Client: How does a nanobody grip a helical surface where greasy leucines sit among histidine, glutamate and glutamine side chains that need polar partners? My target is an HTH domain-containing protein from Bacteroidaceae.

Target: MNTLVQLHRILELHQLIRSERTGHYTDLAAKLHVSVRTISNYFDELREMGAKIGFDELHTTYYYKNGFDMVYRFEIKVSSTEDNMLREEPTRISDG

Starting nanobody: QVQLQESGGGLVQPGGSLRLSCAASGSRWADNPSGWYRQAPGKQREPVAISTQWKWVSYAEPVKGRFTISRDNAQNKVYLQMNSLKPEDTAVYYCWLLDNEFPTSSWGQGTQVTVSS

Co-folded model of the target and the binder:
Amino acid sequence: MNTLVQLHRILELHQLIRSERTGHYTDLAAKLHVSVRTISNYFDELREMGAKIGFDELHTTYYYKNGFDMVYRFEIKVSSTEDNMLREEPTRISDG
Amino acid sequence: QVQLQESGGGLVQPGGSLRLSCAASGSRWADNPSGWYRQAPGKQREPVAISTQWKWVSYAEPVKGRFTISRDNAQNKVYLQMNSLKPEDTAVYYCWLLDNEFPTSSWGQGTQVTVSS
Repeated sequence: MNTLVQLHRILELHQLIRSERTGHYTDLAAKLHVSVRTISNYFDELREMGAKIGFDELHTTYYYKNGFDMVYRFEIKVSSTEDNMLREEPTRISDG
Repeated sequence: QVQLQESGGGLVQPGGSLRLSCAASGSRWADNPSGWYRQAPGKQREPVAISTQWKWVSYAEPVKGRFTISRDNAQNKVYLQMNSLKPEDTAVYYCWLLDNEFPTSSWGQGTQVTVSS
């Protein structure tokens, strides 16, 4: 899968989890137009960034247990790989 | 309901420049991820650029150094400045926006860019 397509889909998944509107894995796969395996890989990626993800059976949704903020963890990951141009922008994320 | 409309496409010679814009109604660009995809004849749609609400940008390798995504929050628009255009850039260009009130991205109808002598 194209790296930018993966970024776009992870952004969409993050928003669904934050807003607690995911459904089950299969619902996520349908919403994002990807396979269930791809959804599982994205969950692994979020957990590697420090997310703690639970599932709410009553509302049928995944949610962040730890108030995970992808901005913080995405900035750290980008900084360690291809980060020098992007680091100049993270200090502006609160200006949004 | 989020509605997006691209504009600024057209015919341009190789080496030329175009500036695409994407206007939104029912949403704001300032706090939302956005980007551009393109689709050339006979090919699958591919990403071109992504801008996040955290002001980070990423570009597809073929356009790095030539294309720049930017935002104008006062006019509620996203732009794609395309310089040093090549015939390979010929495609329909689509903007997208991920509004925090909707579960998936919204898409525009596309604008044609043709780079030909």

Consultant: The structures and binding effects here are computed, and only experiments could confirm them. Numbering runs sequentially along each chain. Initially, binder Tyr37, Trp96 and Trp107 surround target His8, binder Ser105 hydrogen-bonds to target His8 and Glu12, and binder Pro47 and Ile50 cover the patch around target Leu4.

Client: Binder Pro33, in CDR1, grazes target Leu11. Verdict on P33S?

Consultant: Predicted to be severely detrimental. No reliable pose emerges. So light a contact hardly explains that; perhaps proline's ring holds the loop in shape.

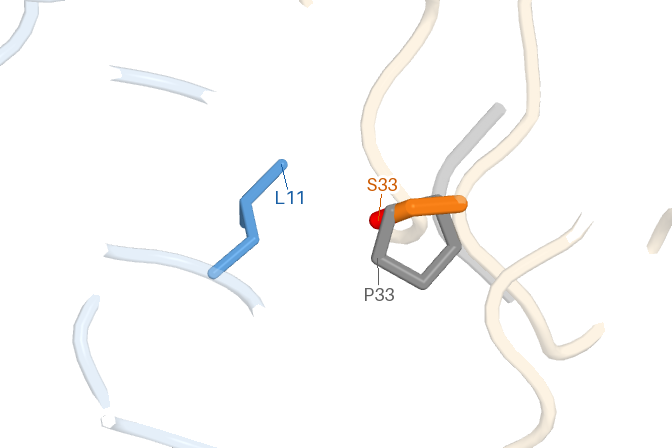
P33S beside target Leu11, with the old side chain gray, the new orange and target residues blue. Dashes in these pictures mark polar contacts in a single prediction; the text counts only contacts that most of the models share.

Client: Binder Trp54 lies against target Leu11, Met70, Val71 and Phe74, and Ser58 brushes target Leu4 and Leu7. Binder Leu98 meets target Leu11, Glu12 and Gln15, while Asn100 makes a backbone hydrogen bond with target Arg21. Does W54D+S58K+L98R+N100D make it stick better?

Consultant: No, predicted binding is much worse, with no dependable pose. Four new charges near a partly greasy surface may be costly, but none can be singled out.

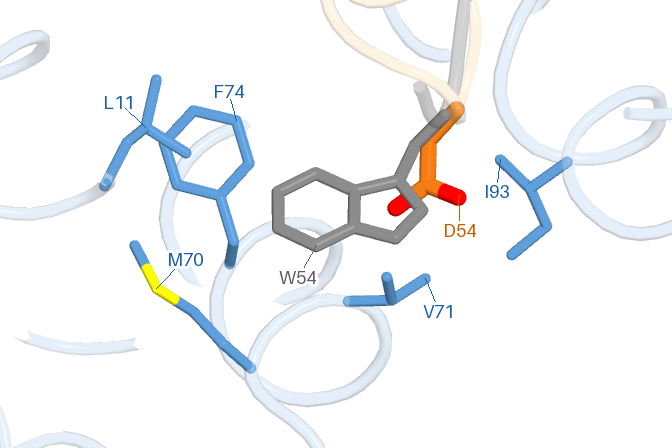
W54D on the parent pose, with target Leu11, Met70, Val71 and Phe74.

Client: Does L98I alone, at that CDR3 contact with target Leu11, Glu12 and Gln15, enhance affinity?

Consultant: Yes, predicted affinity is enhanced, and this becomes the parent sequence. Ile98 keeps those partners as the pose shifts. Binder Pro103 gains packing against target Gln15 and Arg21, while binder Asp99 loses its backbone hydrogen bond with Gln15. Branching nearer the backbone may seat the loop better.

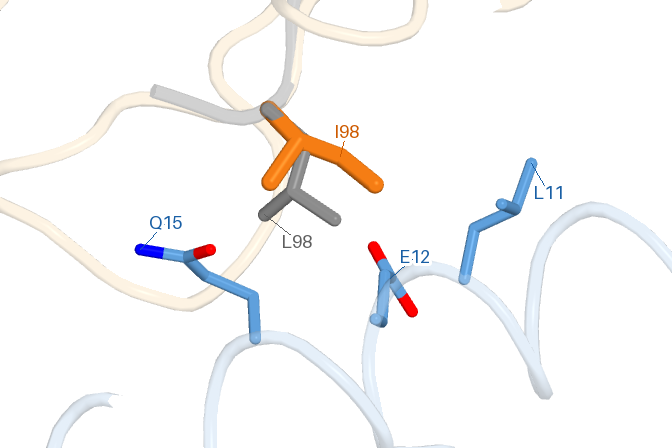
L98I with target Leu11, Glu12 and Gln15.

Client: Binder Pro33 now rests on target Leu11, Ser58 skims target Leu4 and Leu7, and binder Asp99 and Asn100 graze target Gln15. Is P33E+S58L+D99H+N100T worth it?

Consultant: Probably not; binding is predicted to fall steeply. The pose is uncertain, though losing the proline again is a plausible contributor.

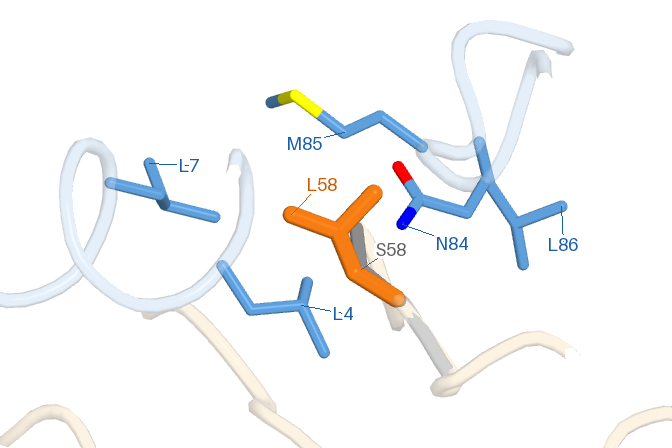
S58L on the parent pose, near target Leu4, Leu7 and Leu86.

Client: Binder Val57 contacts target Leu86, Tyr59 brushes target Leu4, Trp96 lies against target His8, and Ile98 covers target Leu11, Glu12 and Gln15. How is binding affected by V57W+Y59T+W96Q+I98N?

Consultant: Very negatively in the prediction, which yields no convincing complex. Polar amides probably replace the packing of Trp96 and Ile98 poorly, although neither change is isolated.

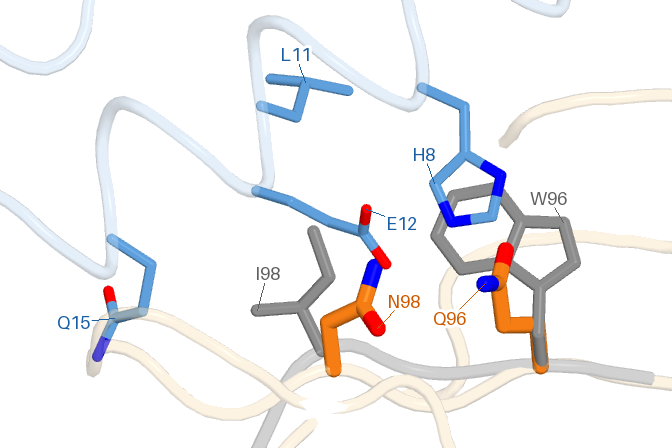
W96Q+I98N on the parent pose, with target His8, Leu11, Glu12 and Gln15.

Client: Binder Ser105, in CDR3, hydrogen-bonds to target His8 and Glu12. After S105Y, does binding go down?

Consultant: Yes, predicted binding drops sharply, and the nanobody cannot be placed confidently. Tyrosine retains a hydroxyl, but its ring probably carries it too far out and crowds the site.

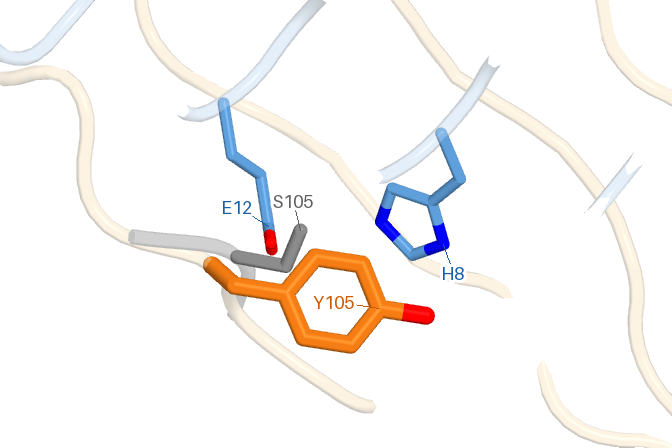
S105Y on the parent pose, with target His8 and Glu12.

Client: Binder Thr52 grazes target Leu11, and Ser58 target Leu4 and Leu7. Binder Trp96 and Ser105 both engage target His8, with the serine also holding Glu12. Verdict on T52Y+S58Y+W96L+S105N?

Consultant: Strongly detrimental, as modelled, without a trustworthy pose. This candidate may disturb two partners of His8 while adding awkward bulk to CDR2.

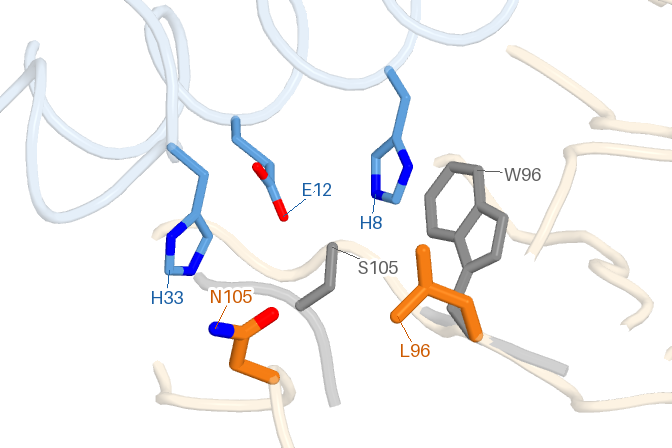
W96L+S105N on the parent pose, with target His8, Glu12 and His33.

Client: Back to binder Pro33, resting on target Leu11. Does P33T improve the grip?

Consultant: No, it makes computed binding far worse. The pose shifts, and Thr33 only skims Leu11. As with serine, the ring's rigidity or nonpolar surface may be missed.

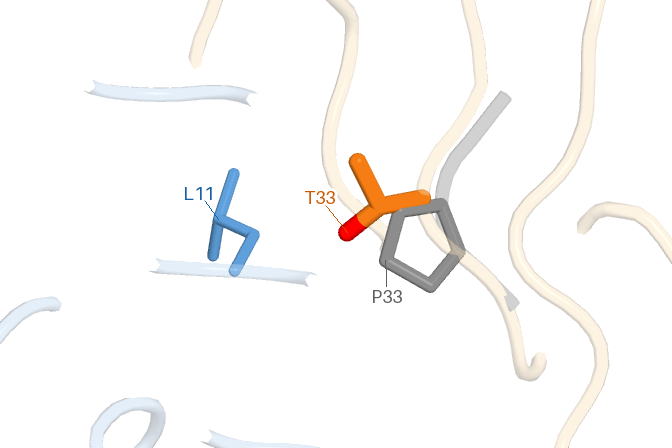
P33T beside target Leu11.

Client: In CDR2, Gln53 has no steady partner, Trp54 now leans on target Leu11, and Trp56 brushes target Leu86, Arg87 and Glu88. Binder Asp99 grazes target Gln15. Does Q53N+W54D+W56S+D99S show enhanced affinity over the parent sequence?

Consultant: Yes, enhanced in the prediction, so it becomes the parent sequence. The pose shifts, bringing binder Asn53 and Pro33 against target Val71. Binder Asp54 and Ser56 have no steady partners, Ser99 still grazes Gln15, and Pro103 leaves target Arg21. Shedding two bulky rings may let CDR2 settle better, but the credit belongs to the set.

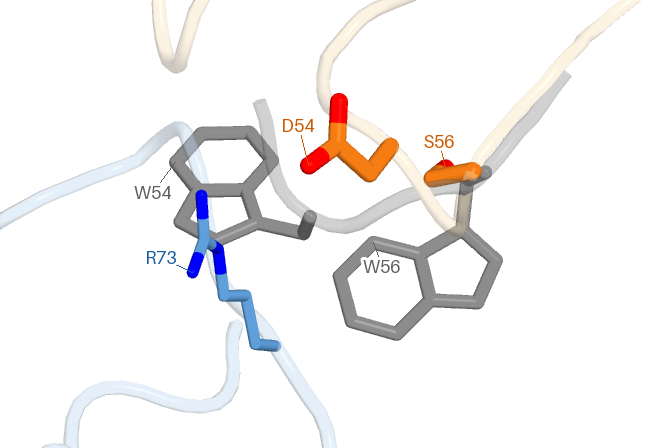
W54D+W56S near target Arg73, with the previous binder overlaid on the new pose.

Client: I am thinking about S105A, at the serine bonded to target His8 and Glu12. Worth it?

Consultant: Probably not; binding is predicted to fall. Ala105 keeps the backbone hydrogen bond with Glu12 but loses both side-chain bonds. New packing of binder Thr52 on target Phe74 and binder Pro103 on target Arg21 does not compensate, suggesting that the hydroxyl itself matters.

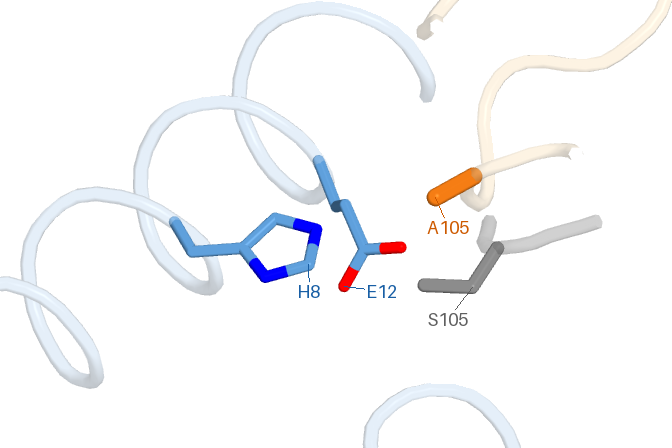
S105A with target His8 and Glu12.

Client: Binder Asp31 skims target Val71, and Thr52 target Leu11 and Val71. Binder Glu101 has a backbone hydrogen bond with target Arg21, and Pro103 sits against target Gln15 and Leu16. How does D31W+T52F+E101D+P103K affect binding?

Consultant: Very negatively, by prediction, leaving no clear pose. The added aromatics may crowd the edge, or CDR3 may loosen without its proline.

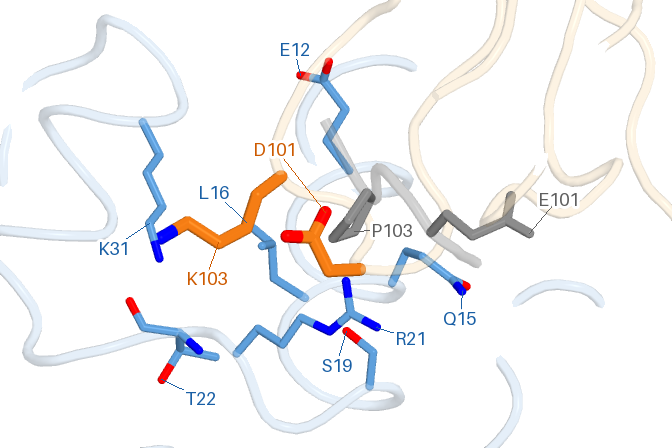
E101D+P103K on the parent pose, near target Gln15, Leu16 and Arg21.

Client: Binder Ser58 brushes target Leu4 and Leu7, and Ser99 target Gln15. Binder Ile98 and Pro103 together cover target Leu11, Glu12, Gln15 and Leu16. Does binding go down after S58K+I98R+S99D+P103I?

Consultant: Yes, a large drop is predicted, with no reliable placement. Although target Glu12 offers an opposite charge, arginine may fit poorly against neighboring Leu11.

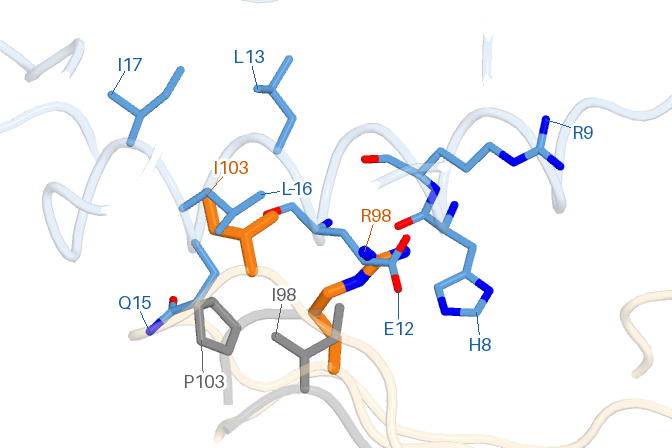
I98R+P103I on the parent pose, near target Glu12, Gln15 and Leu16.

Client: Binder Asp31 meets target Val71 lightly and Asn53 meets it firmly, while Ile98 and Pro103 hold that same helical stretch. Verdict on D31L+N53P+I98R+P103F?

Consultant: Predicted to be heavily detrimental. There are no dependable contacts to explain it, but adding one proline and removing another could reshape two loops.

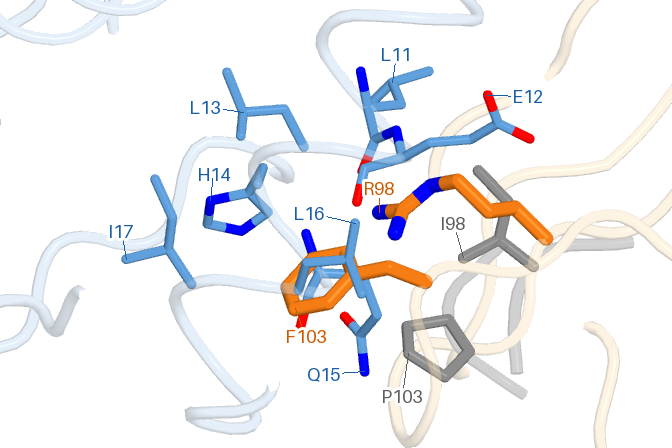
I98R+P103F on the parent pose, near target Leu11, Glu12, Gln15 and Leu16.

Client: Does S105K, replacing the binder serine that bridges target His8 and Glu12, make it stick better?

Consultant: No, modelled binding is far worse, and no credible pose appears. Lysine could in principle pair with Glu12, but is probably too long here.

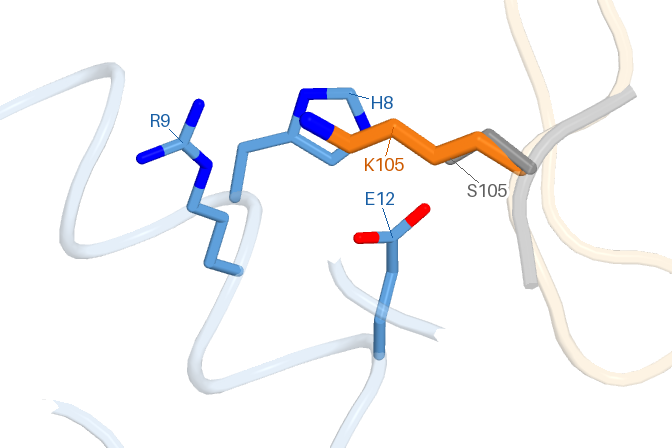
S105K on the parent pose, with target His8, Arg9 and Glu12.

Client: Binder Asp31, in CDR1, only brushes target Val71. Does D31N enhance affinity?

Consultant: No, predicted affinity is comparable, so the parent sequence stays. Asn31 still brushes Val71, and binder Pro103 regains target Arg21. The charge seems unimportant at this edge.

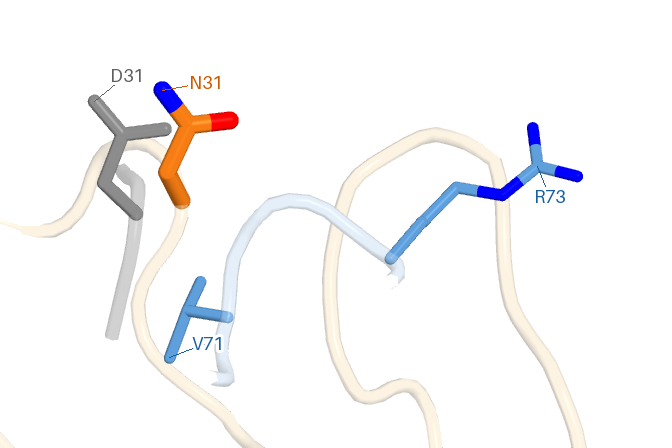
D31N with target Val71 and Arg73.

Client: Is D31L+I98R+P103F+T104P worth it? Binder Asp31 skims target Val71, Ile98 and Pro103 flank target Gln15, and Thr104 grazes target Glu12, Leu16, Lys31 and Leu32.

Consultant: Probably not; a steep fall in binding is expected, with the pose unresolved. Every candidate carrying Arg98 fares badly, which casts suspicion on it, though it never appears alone.

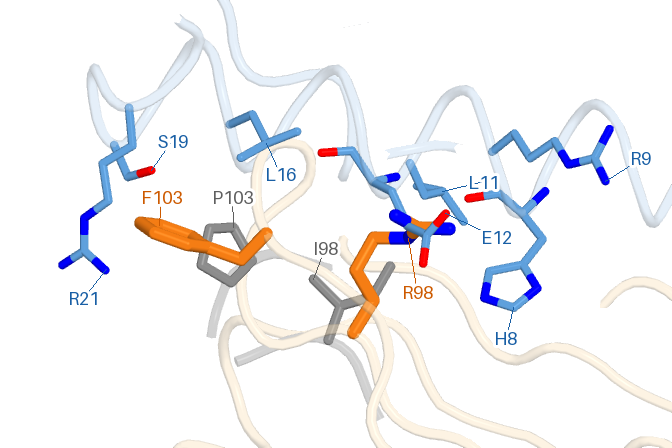
I98R+P103F on the parent pose, near target Leu11, Glu12, Leu16 and Arg21.

Client: Binder Thr52 lightly touches target Leu11 and Val71, Ser58 target Leu4 and Leu7, and Ser99 target Gln15. Binder Glu101 has its backbone bond with target Arg21. How is binding affected by T52Y+S58Y+S99F+E101D?

Consultant: Very negatively, as computed, with no convincing pose. Those lightly touching positions may lack room for three aromatic rings.

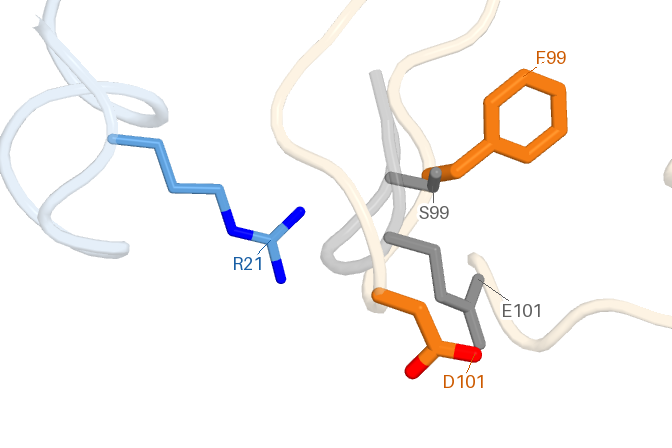
S99F+E101D on the parent pose, with target Arg21.

Client: Which design comes out best?

Consultant: The one carrying Q53N+W54D+W56S+L98I+D99S. Its predicted binding is far better than the starting design's, with moderate confidence in the interface.

Final sequence: QVQLQESGGGLVQPGGSLRLSCAASGSRWADNPSGWYRQAPGKQREPVAISTNDKSVSYAEPVKGRFTISRDNAQNKVYLQMNSLKPEDTAVYYCWLISNEFPTSSWGQGTQVTVSS

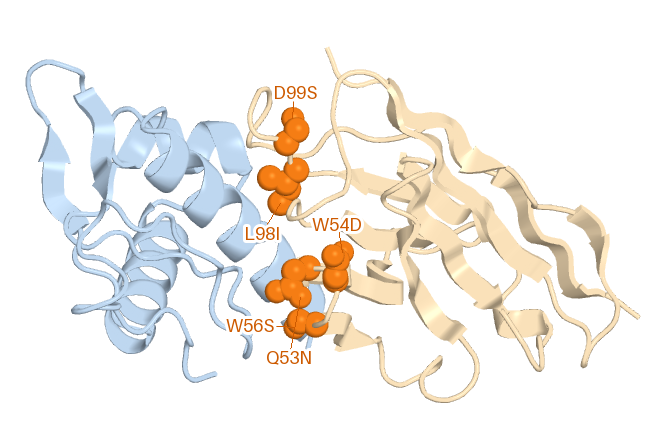
The final complex, target pale blue and binder pale orange, with mutated side chains as orange spheres.

Client: What does this target want from a binder?

Consultant: The predictions favor aromatics around target His8, supplied by binder Tyr37, Trp96 and Trp107, and a small hydroxyl at binder position 105 bridging target His8 and Glu12. Compact nonpolar binder residues cover the rest: Pro47 and Ile50 by target Leu4, Pro33 and Ile98 on target Leu11, and Pro103 on target Gln15 and Leu16. Binder Asn100 hydrogen-bonds to target Gln15, Glu101 keeps a backbone bond with target Arg21, and Asn53 meets target Val71.

Single mutations most directly support keeping binder Pro33, Ile98 and Ser105. Combined mutations more tentatively favor small polar residues at binder positions 54 and 56, and avoiding charge at 98, bulk at 52 and 58, or replacement of Trp96 and Pro103.